Side-chain variants of a minibinder against a LysR family regulator

The target was a LysR family transcriptional regulator from Actinomycetes, possibly a single domain of it.

Target sequence: MTEKPLPDVSRLRLLSEVARQGSLAGAARVLGITSSAVSQQISVLEREAGVQLLDRSSRGVGLTGAGEILVEHARAVVRLLEVTRAEMDQLSGELAGRVRIGSIPSLARTVLLPVAEKLEVTVPDVELTVNVVEPVDSIEQLLNGALDIAIVDLYDNVPMAFPDYLVTREVMSEPLVLVTPPDYVVPPRLKLADLKNADWVLTPEAGACGQAVRYACRNEGFEPNIRWSVDDLLLLVESISRGRGISLLPPLSIDSTVAPVGIHAFDKPRIQRRVLTVTRSSDAKRPIVKAVLDEIHNLLGRAAA

Starting binder sequence: MIPLDEVKIYLDVAIRYKRDGLDEDNEEAARNYLRAAKRKNDPNLKRKLEEYAETLSEEDRKIGLRIIEEDIG

Backbone model:
């Protein structure tokens, strides 16, 4: 049997990009080459591996089982190369390059816009790229090298596990509050159980906040009557304002300039959102990543470590 | 810079927790946001929050002005 050549690193990264984008055209656009060039490079990789890596069907481009295996190993190679780069960057001390952030919407608006403005003045050679991405997807993109920093939210009753090589740091915490139509009347010392007969507007169950609110209602002995499941914060606030229902939200998610709403503290249960920055441990000390992290944490207050 | 409308929401939340004697950790979390806003050194922040507090009910105004004095200065 003849030994096959080792895969070329650039073709491994290209395959990983096809997997990330879900299409040859998407990968081509990101990489600044043609779709036919992407396809040709994958065909070379398939010949080198001796197996098909892509499943080309009328529904688009997917990975074969071999393709999935190779992408997983390609991610490990990319992580090692990023460790190498981080060590070289740390030795050089240079504050130049790209930092890619995935963030929840409320933190992108409130934190990352001001941070970007400040970094343009203080470290102008750092290019900040921001994507609004759900926490689970941000963590996946962090692990596969698409992001350098993830900003995620956690709720006390919705666990999220982080691999050992990810470093987390809390940015802030905040209570969930009841959000209502403006003239909505609540009893003194409001409890969540007092709201069991209300109509609700919630974020989707797949999201951490929507899941946390549903769990809280169930722990109080009721299933919320969900009239609207909305993942757009502007529509969420406006639908509440117009009487489609009530919700529990972190205050940072409420833009009162969108529409008038009532905001109410409640006595039970206690529900807090924690917001974390998450990085690969290899990148936490890179000068450009540290510079961005420091600005994020300086903006909202932090416990010094 | 932290937008004023968001600082107002956190002031409202802090007032409600303090007025009703609710969870002190939740009150403190809301007030930490106000302290973060102070660190931006907006010279008009205190005045703007006091003007907002003057629009509130008598009880909420008193609580709000006290929180502003303690956390913003």

No binding measurements were used here; every structure and outcome was predicted by computation.

1. Swapping binder asparagine 26 to aspartate put the design far behind in the prediction, and the starting sequence remained the template, the design on which the next step was built. In the binder's second helix, Asn26 had rested against target Pro175 and hydrogen-bonded to target Gln272. The variant could not be placed reliably on the target. Aspartate has nearly the same shape but is charged and cannot donate a side-chain hydrogen bond, and either difference may have mattered.

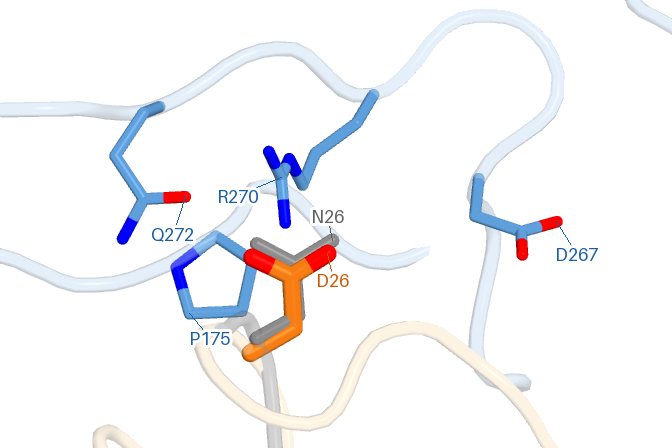
Binder asparagine 26 (gray) to aspartate (orange), with target Pro175, Asp267, Arg270 and Gln272 in blue. Throughout, dashed lines are the polar contacts of just the one model drawn; the text goes by what most predictions agree on, which may be fewer bonds.

2. Isoleucine 9 to tyrosine, in the binder's first helix, was expected to reduce affinity greatly and was dropped. Ile9 had sat in a nonpolar patch formed by target Pro251, Ile254 and Ile263. No dependable binding arrangement emerged for the variant, which suggested that the patch could not accommodate a large, rigid ring.

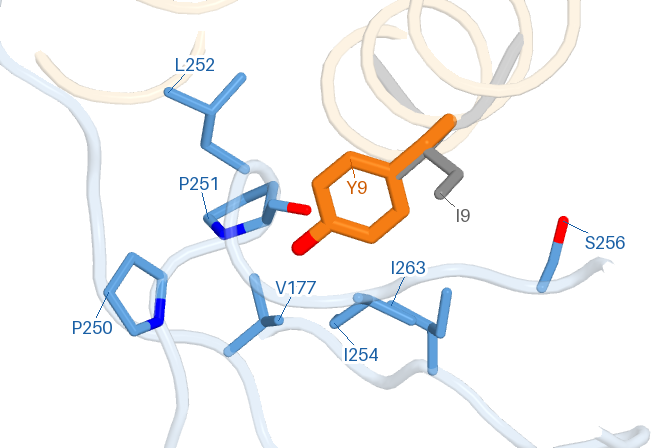
Isoleucine 9 to tyrosine, overlaid on the template's pose near target Pro251, Ile254 and Ile263.

3. With binder arginine 16 swapped to glutamine, the design came out far ahead in the prediction and became the template. Arg16, in the first helix, had touched target Ile263 and hydrogen-bonded to its backbone. Gln16 bonded to the backbones of both target Ile263 and Ala265 and lay against Ala265. An amide can donate and accept hydrogen bonds, which probably suited the exposed backbone here. Nearby, binder Tyr17 gained a hydrogen bond to the backbone of target Phe266, binder Leu22 met that same residue, and the backbone of binder Asp23 bonded to target Asp267.

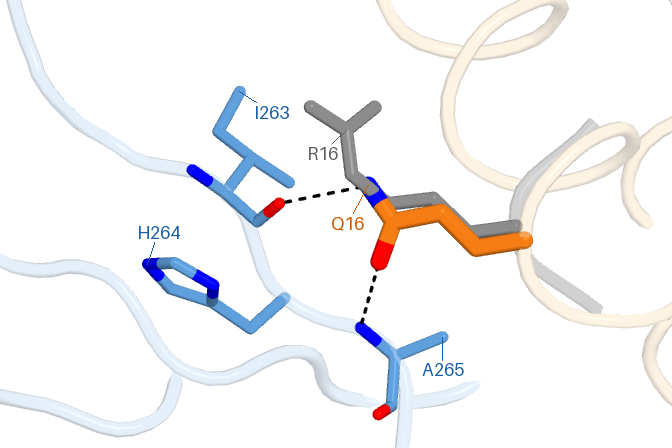
Arginine 16 to glutamine, beside target Ile263, His264 and Ala265.

4. Two binder swaps, glutamine 16 to asparagine and alanine 29 to asparagine, together fell far behind in the prediction and were discarded. The variant had no trustworthy modelled position. Asparagine is one methylene shorter than glutamine and may have failed to reach the backbone of target Ile263 and Ala265. Alternatively, enlarging Ala29, which had only grazed target Ser173, Glu174 and Pro175, may have crowded the second helix against the target.

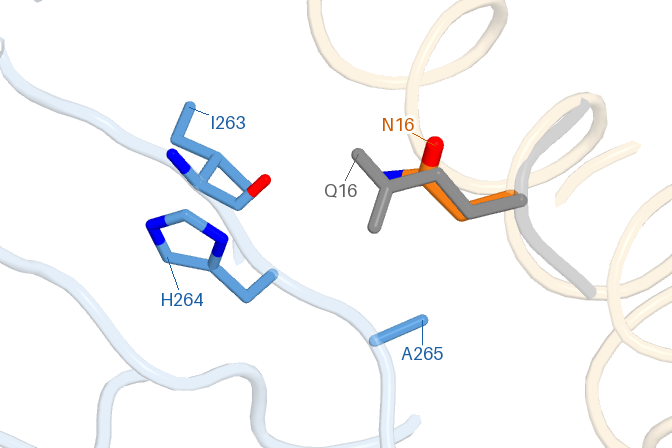
Glutamine 16 to asparagine, overlaid on the template's pose beside target Ile263, His264 and Ala265.

5. Binder aspartate 5 to tyrosine, combined with asparagine 26 to alanine, was expected to reduce affinity, so the template stood. In the first helix, Tyr5 kept the contact with target Thr257, added one with target Asp255 and hydrogen-bonded to target Arg109. Ala26 still touched target Pro175 but offered no hydrogen bond to target Gln272. That loss plausibly outweighed the new contacts, although neither swap was tested alone.

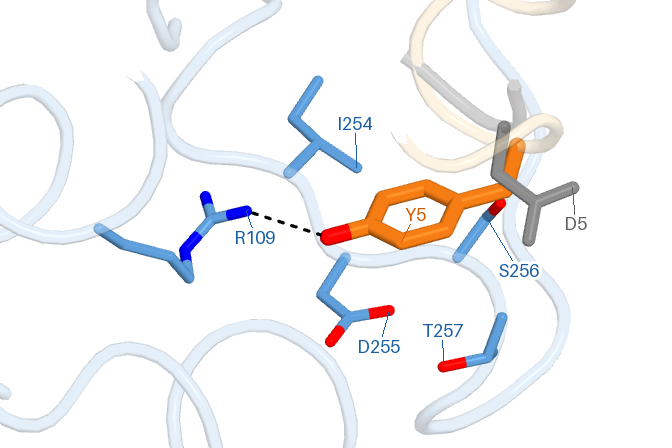
Aspartate 5 to tyrosine, near target Arg109, Asp255 and Thr257.

6. This step changed binder tyrosine 10 to leucine and leucine 22 to arginine; the pair came out far behind in the prediction and was not kept. Tyr10, in the first helix, had lain against target Glu174, Pro251 and Leu252, hydrogen-bonding to Glu174 and to the Leu252 backbone. Leu22, in the following loop, had covered target Ala265, Phe266 and Asp267. With two contact sites altered and no reliable model of the complex, the loss could not be assigned to either.

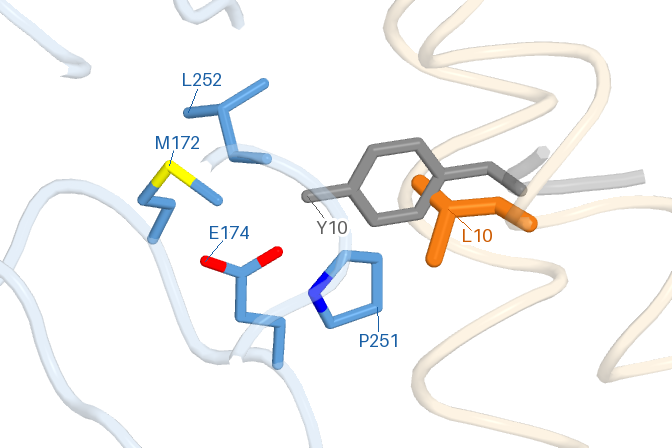
Tyrosine 10 to leucine, with target Met172, Glu174, Pro251 and Leu252.

7. Swapping binder isoleucine 9 to phenylalanine and leucine 22 to histidine was expected to reduce affinity sharply, and the template was unchanged. How this variant would sit on the target was uncertain. As in step 2, a ring at position 9 may have been too bulky for the patch around target Pro251 and Ile254, even without a hydroxyl. The more polar histidine in the loop could also have been responsible.

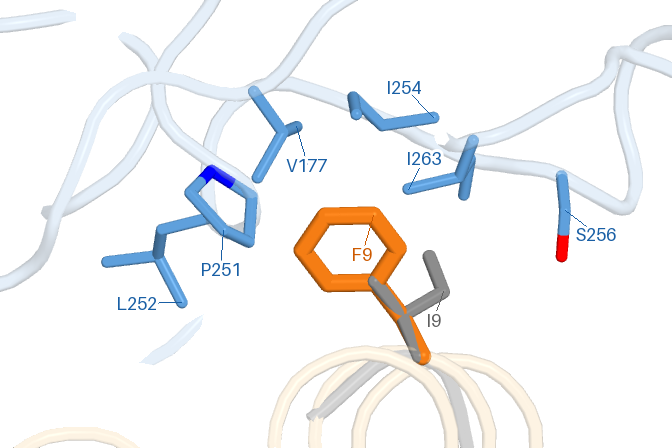
Isoleucine 9 to phenylalanine, superimposed on the template's pose near target Pro251, Ile254 and Ile263.

8. On its own, binder leucine 22 to glutamine left the design far behind in the prediction and was rejected. The modelling did not settle on a convincing complex. Glutamine is similar to leucine in size but polar, so the surface of target Ala265, Phe266 and Asp267 appeared to favor a nonpolar partner. The swaps at position 22 could therefore have contributed in steps 6 and 7.

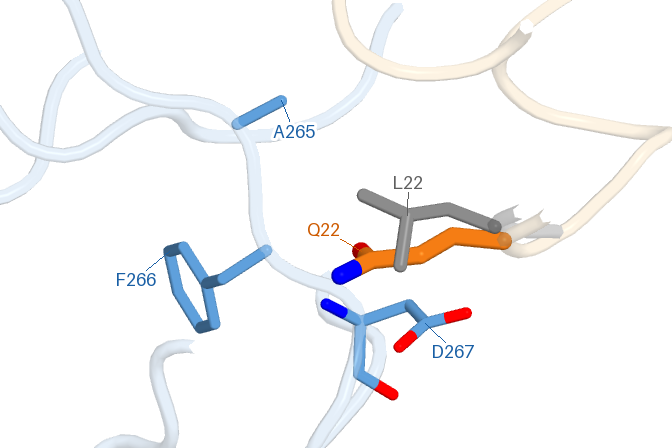
Leucine 22 to glutamine, overlaid on the template's pose beside target Ala265, Phe266 and Asp267.

9. Aspartate 25 to glutamate, in the binder's second helix, was expected to enhance affinity and entered the template. Both side chains formed a salt bridge with target Arg270, so the contacts alone did not explain the gain. The extra methylene may have let the carboxylate meet the arginine with better geometry.

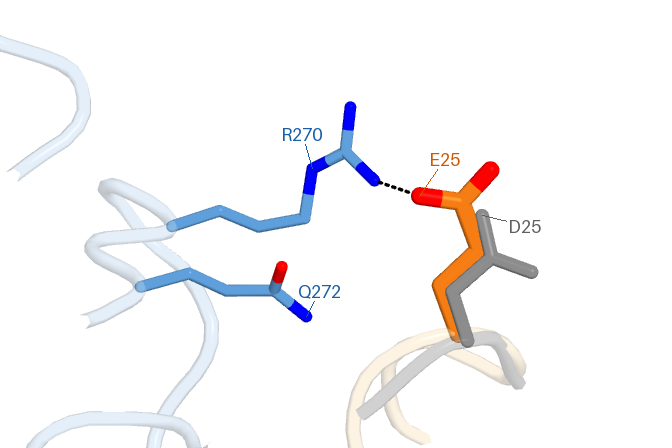
Aspartate 25 to glutamate, with target Arg270 and Gln272.

10. Binder glutamate 6 to threonine and tyrosine 33 to phenylalanine together came out ahead in the prediction, and both were carried forward. Glu6, in the first helix, had formed a salt bridge with target Arg109 and touched target Thr110, whereas Thr6 only brushed that area. In the second helix, Phe33 retained the contacts of Tyr33 with target Met172, Leu252 and Leu300. Binder Pro3 now met target Thr110, while binder Asp5 lay near the like charge of target Asp255. Removing a hydroxyl may have suited the nonpolar surroundings of position 33, but neither swap could be credited separately. The salt bridge was evidently dispensable in this combination.

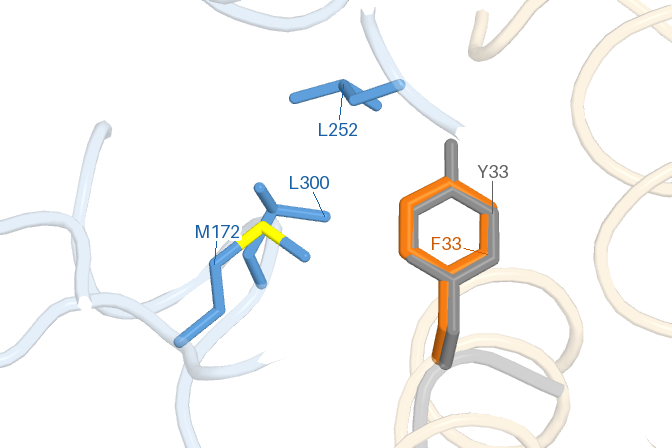
Tyrosine 33 to phenylalanine, among target Met172, Leu252 and Leu300.

11. Changing binder tyrosine 17 to phenylalanine and asparagine 26 to valine was expected to reduce affinity greatly, and neither swap was retained. Phe17, in the first helix, still lay against target Pro175 and Ala265 but lacked the hydroxyl that had bonded to the backbone of target Phe266. Val26 touched target Pro175 and Arg270 without bonding to Gln272. Binder Pro3 also left target Thr110. Since both altered positions kept their packing, the missing hydrogen bonds were the likelier cause, in unknown proportions.

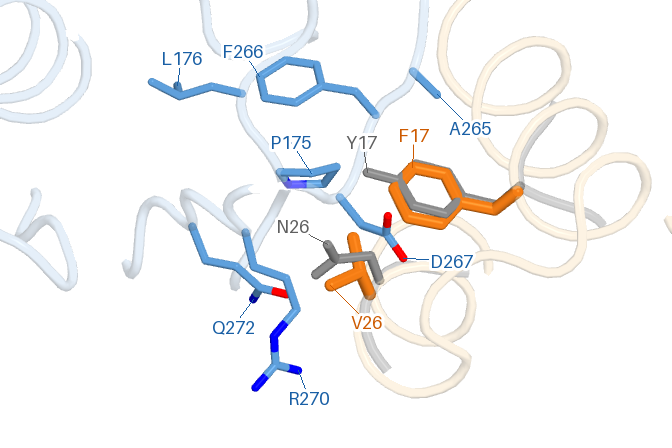
Tyrosine 17 to phenylalanine and asparagine 26 to valine, near target Pro175, Ala265, Phe266, Arg270 and Gln272.

12. A variant with binder glutamine 16 to tyrosine and asparagine 32 to glutamine finished far behind the template in the prediction and was set aside. Tyr16 spread over target Ile263, His264 and Ala265, keeping the backbone hydrogen bond to Ile263 but losing the one to Ala265. Position 32, in the second helix, went from a marginal contact with target Arg302 to no consistent contact. Although binder Leu22 reached target Arg189, binder Tyr10 lost its bond to the target Leu252 backbone, and binder Pro3 and Tyr17 parted from target Thr110 and Pro175, respectively. The bulky ring may have unsettled the first helix, though its effect was not isolated.

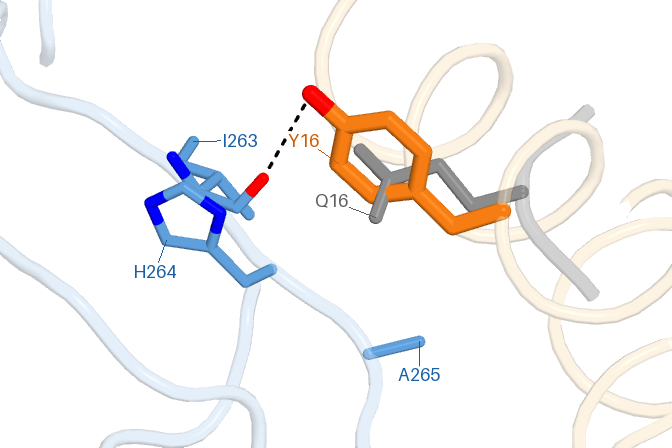
Glutamine 16 to tyrosine, beside target Ile263, His264 and Ala265.

13. The single binder swap of asparagine 26 to isoleucine came out behind in the prediction, and Asn26 stayed. Ile26 made contact with target Pro175, Arg270 and Gln272 but could not hydrogen-bond to Gln272. Broader packing apparently did not replace that bond. Together with steps 1, 5 and 11, this pointed to a preference for a neutral amide here.

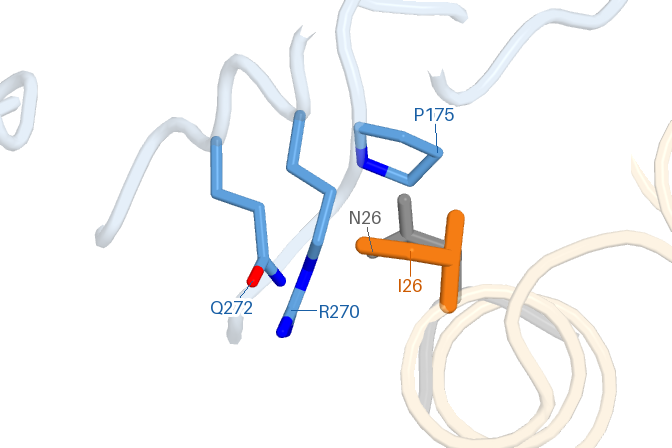
Asparagine 26 to isoleucine, with target Pro175, Arg270 and Gln272.

14. Lysine 40 to leucine, in the binder's second helix, was expected to enhance affinity, and this variant became the template. Lys40 had lain against target Asn298 and Leu299. Leu40 instead nestled among target Pro114, Val115 and Leu299, a nonpolar group that probably suited a branched hydrocarbon better than a charged side chain. Binder Arg39 also gained hydrogen bonds to the backbones of target Asn298 and Leu299, while binder Phe33 lost contact with target Leu300.

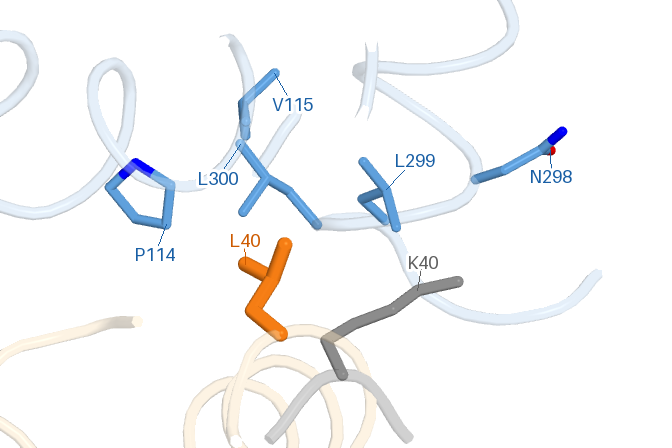
Lysine 40 to leucine, near target Pro114, Val115, Asn298 and Leu299.

15. Binder aspartate 5 to serine with tyrosine 10 to methionine came out about level in the prediction, so the template was kept. Asp5 had rested on target Thr257, which Ser5 only skimmed. Met10 preserved the packing against target Pro251 and Leu252 but gave up the Glu174 contact and the hydrogen bonds of Tyr10. Binder Ile2 met target Pro114 as binder Pro3 left target Thr110. Packing may have mattered more than hydrogen bonding at position 10, although the two swaps could have offset each other.

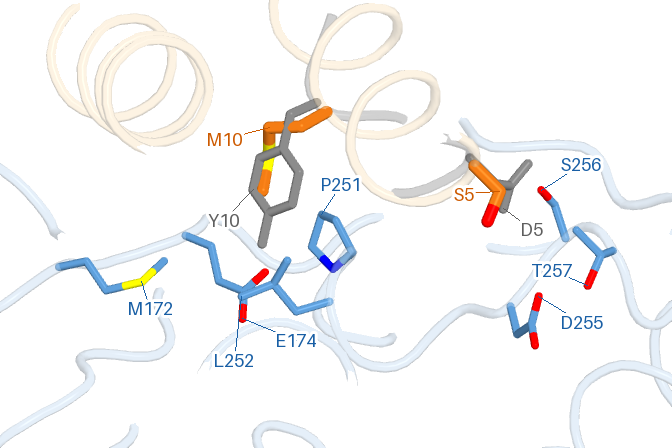
Tyrosine 10 to methionine and aspartate 5 to serine, near target Glu174, Pro251, Leu252 and Thr257.

16. Swapping binder glutamate 25 to aspartate and isoleucine 72 to arginine was expected to reduce affinity, and the pair was not adopted. Asp25 scarcely reached target Arg270, with which Glu25 had formed a salt bridge, and binder Leu40 lost contact with target Val115. Position 72, in the fourth helix, made no lasting target contact before or after. The result agreed with the preference for the longer acid in step 9, though an effect of Arg72 on the binder's own fold could not be excluded.

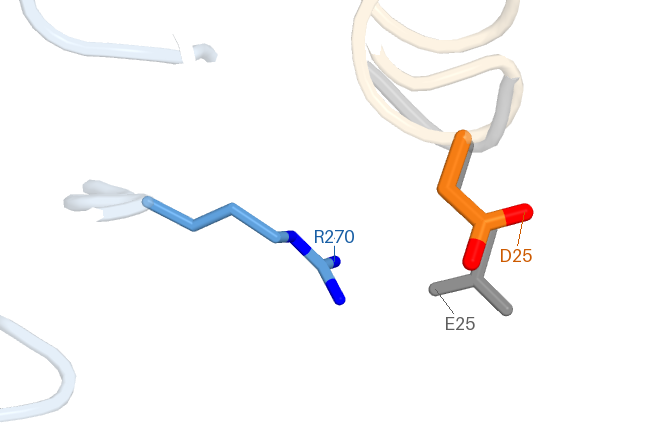
Glutamate 25 to aspartate, with target Arg270.

The best design of the series was the template from step 14, which came out far ahead of the starting binder in the prediction and had a confidently modelled interface. It carried glutamate 6 to threonine, arginine 16 to glutamine, aspartate 25 to glutamate, tyrosine 33 to phenylalanine and lysine 40 to leucine.

Final binder sequence: MIPLDTVKIYLDVAIQYKRDGLDEENEEAARNFLRAAKRLNDPNLKRKLEEYAETLSEEDRKIGLRIIEEDIG

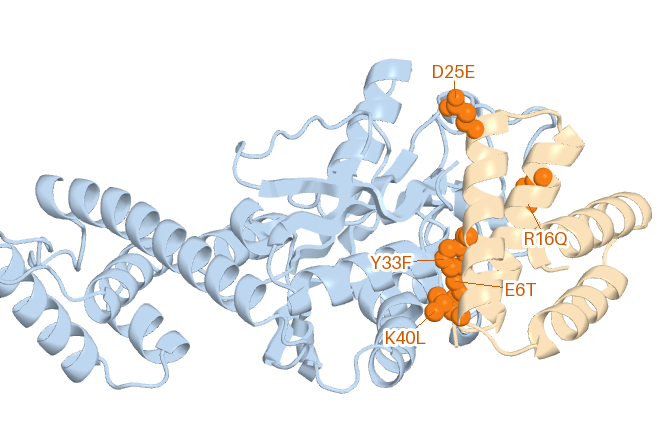
The whole final complex, with the target in pale blue, the binder in pale orange and the side chains that differ from the start as orange spheres.

Overall, the predictions favored a binder whose first two helices and connecting loop combined well-placed polar groups with fitted nonpolar ones. The preferred polar residues were Gln16 against the backbone of target Ile263 and Ala265, Asn26 against target Gln272, and the longer acid, Glu25, against target Arg270. Binder Tyr17 bonded to the backbone of target Phe266, though its value was not tested alone. Aliphatic side chains were favored at binder Ile9, facing target Pro251, Ile254 and Ile263; at Leu22, facing target Ala265 to Asp267; and at Leu40, facing target Pro114, Val115 and Leu299. Binder Tyr10 and Phe33 added packing around target Leu252, and methionine was tolerated at position 10 in a paired swap.

The predictions disfavored tyrosine at binder position 9, glutamine at 22, and aspartate or isoleucine at 26, and they placed arginine well below glutamine at 16. Paired swaps gave less certain warnings against phenylalanine at 9, leucine at 10, asparagine or tyrosine at 16, and other polar residues at 22. At positions 16 and 26, the favored designs kept their amide hydrogen bonds rather than trading them for extra packing.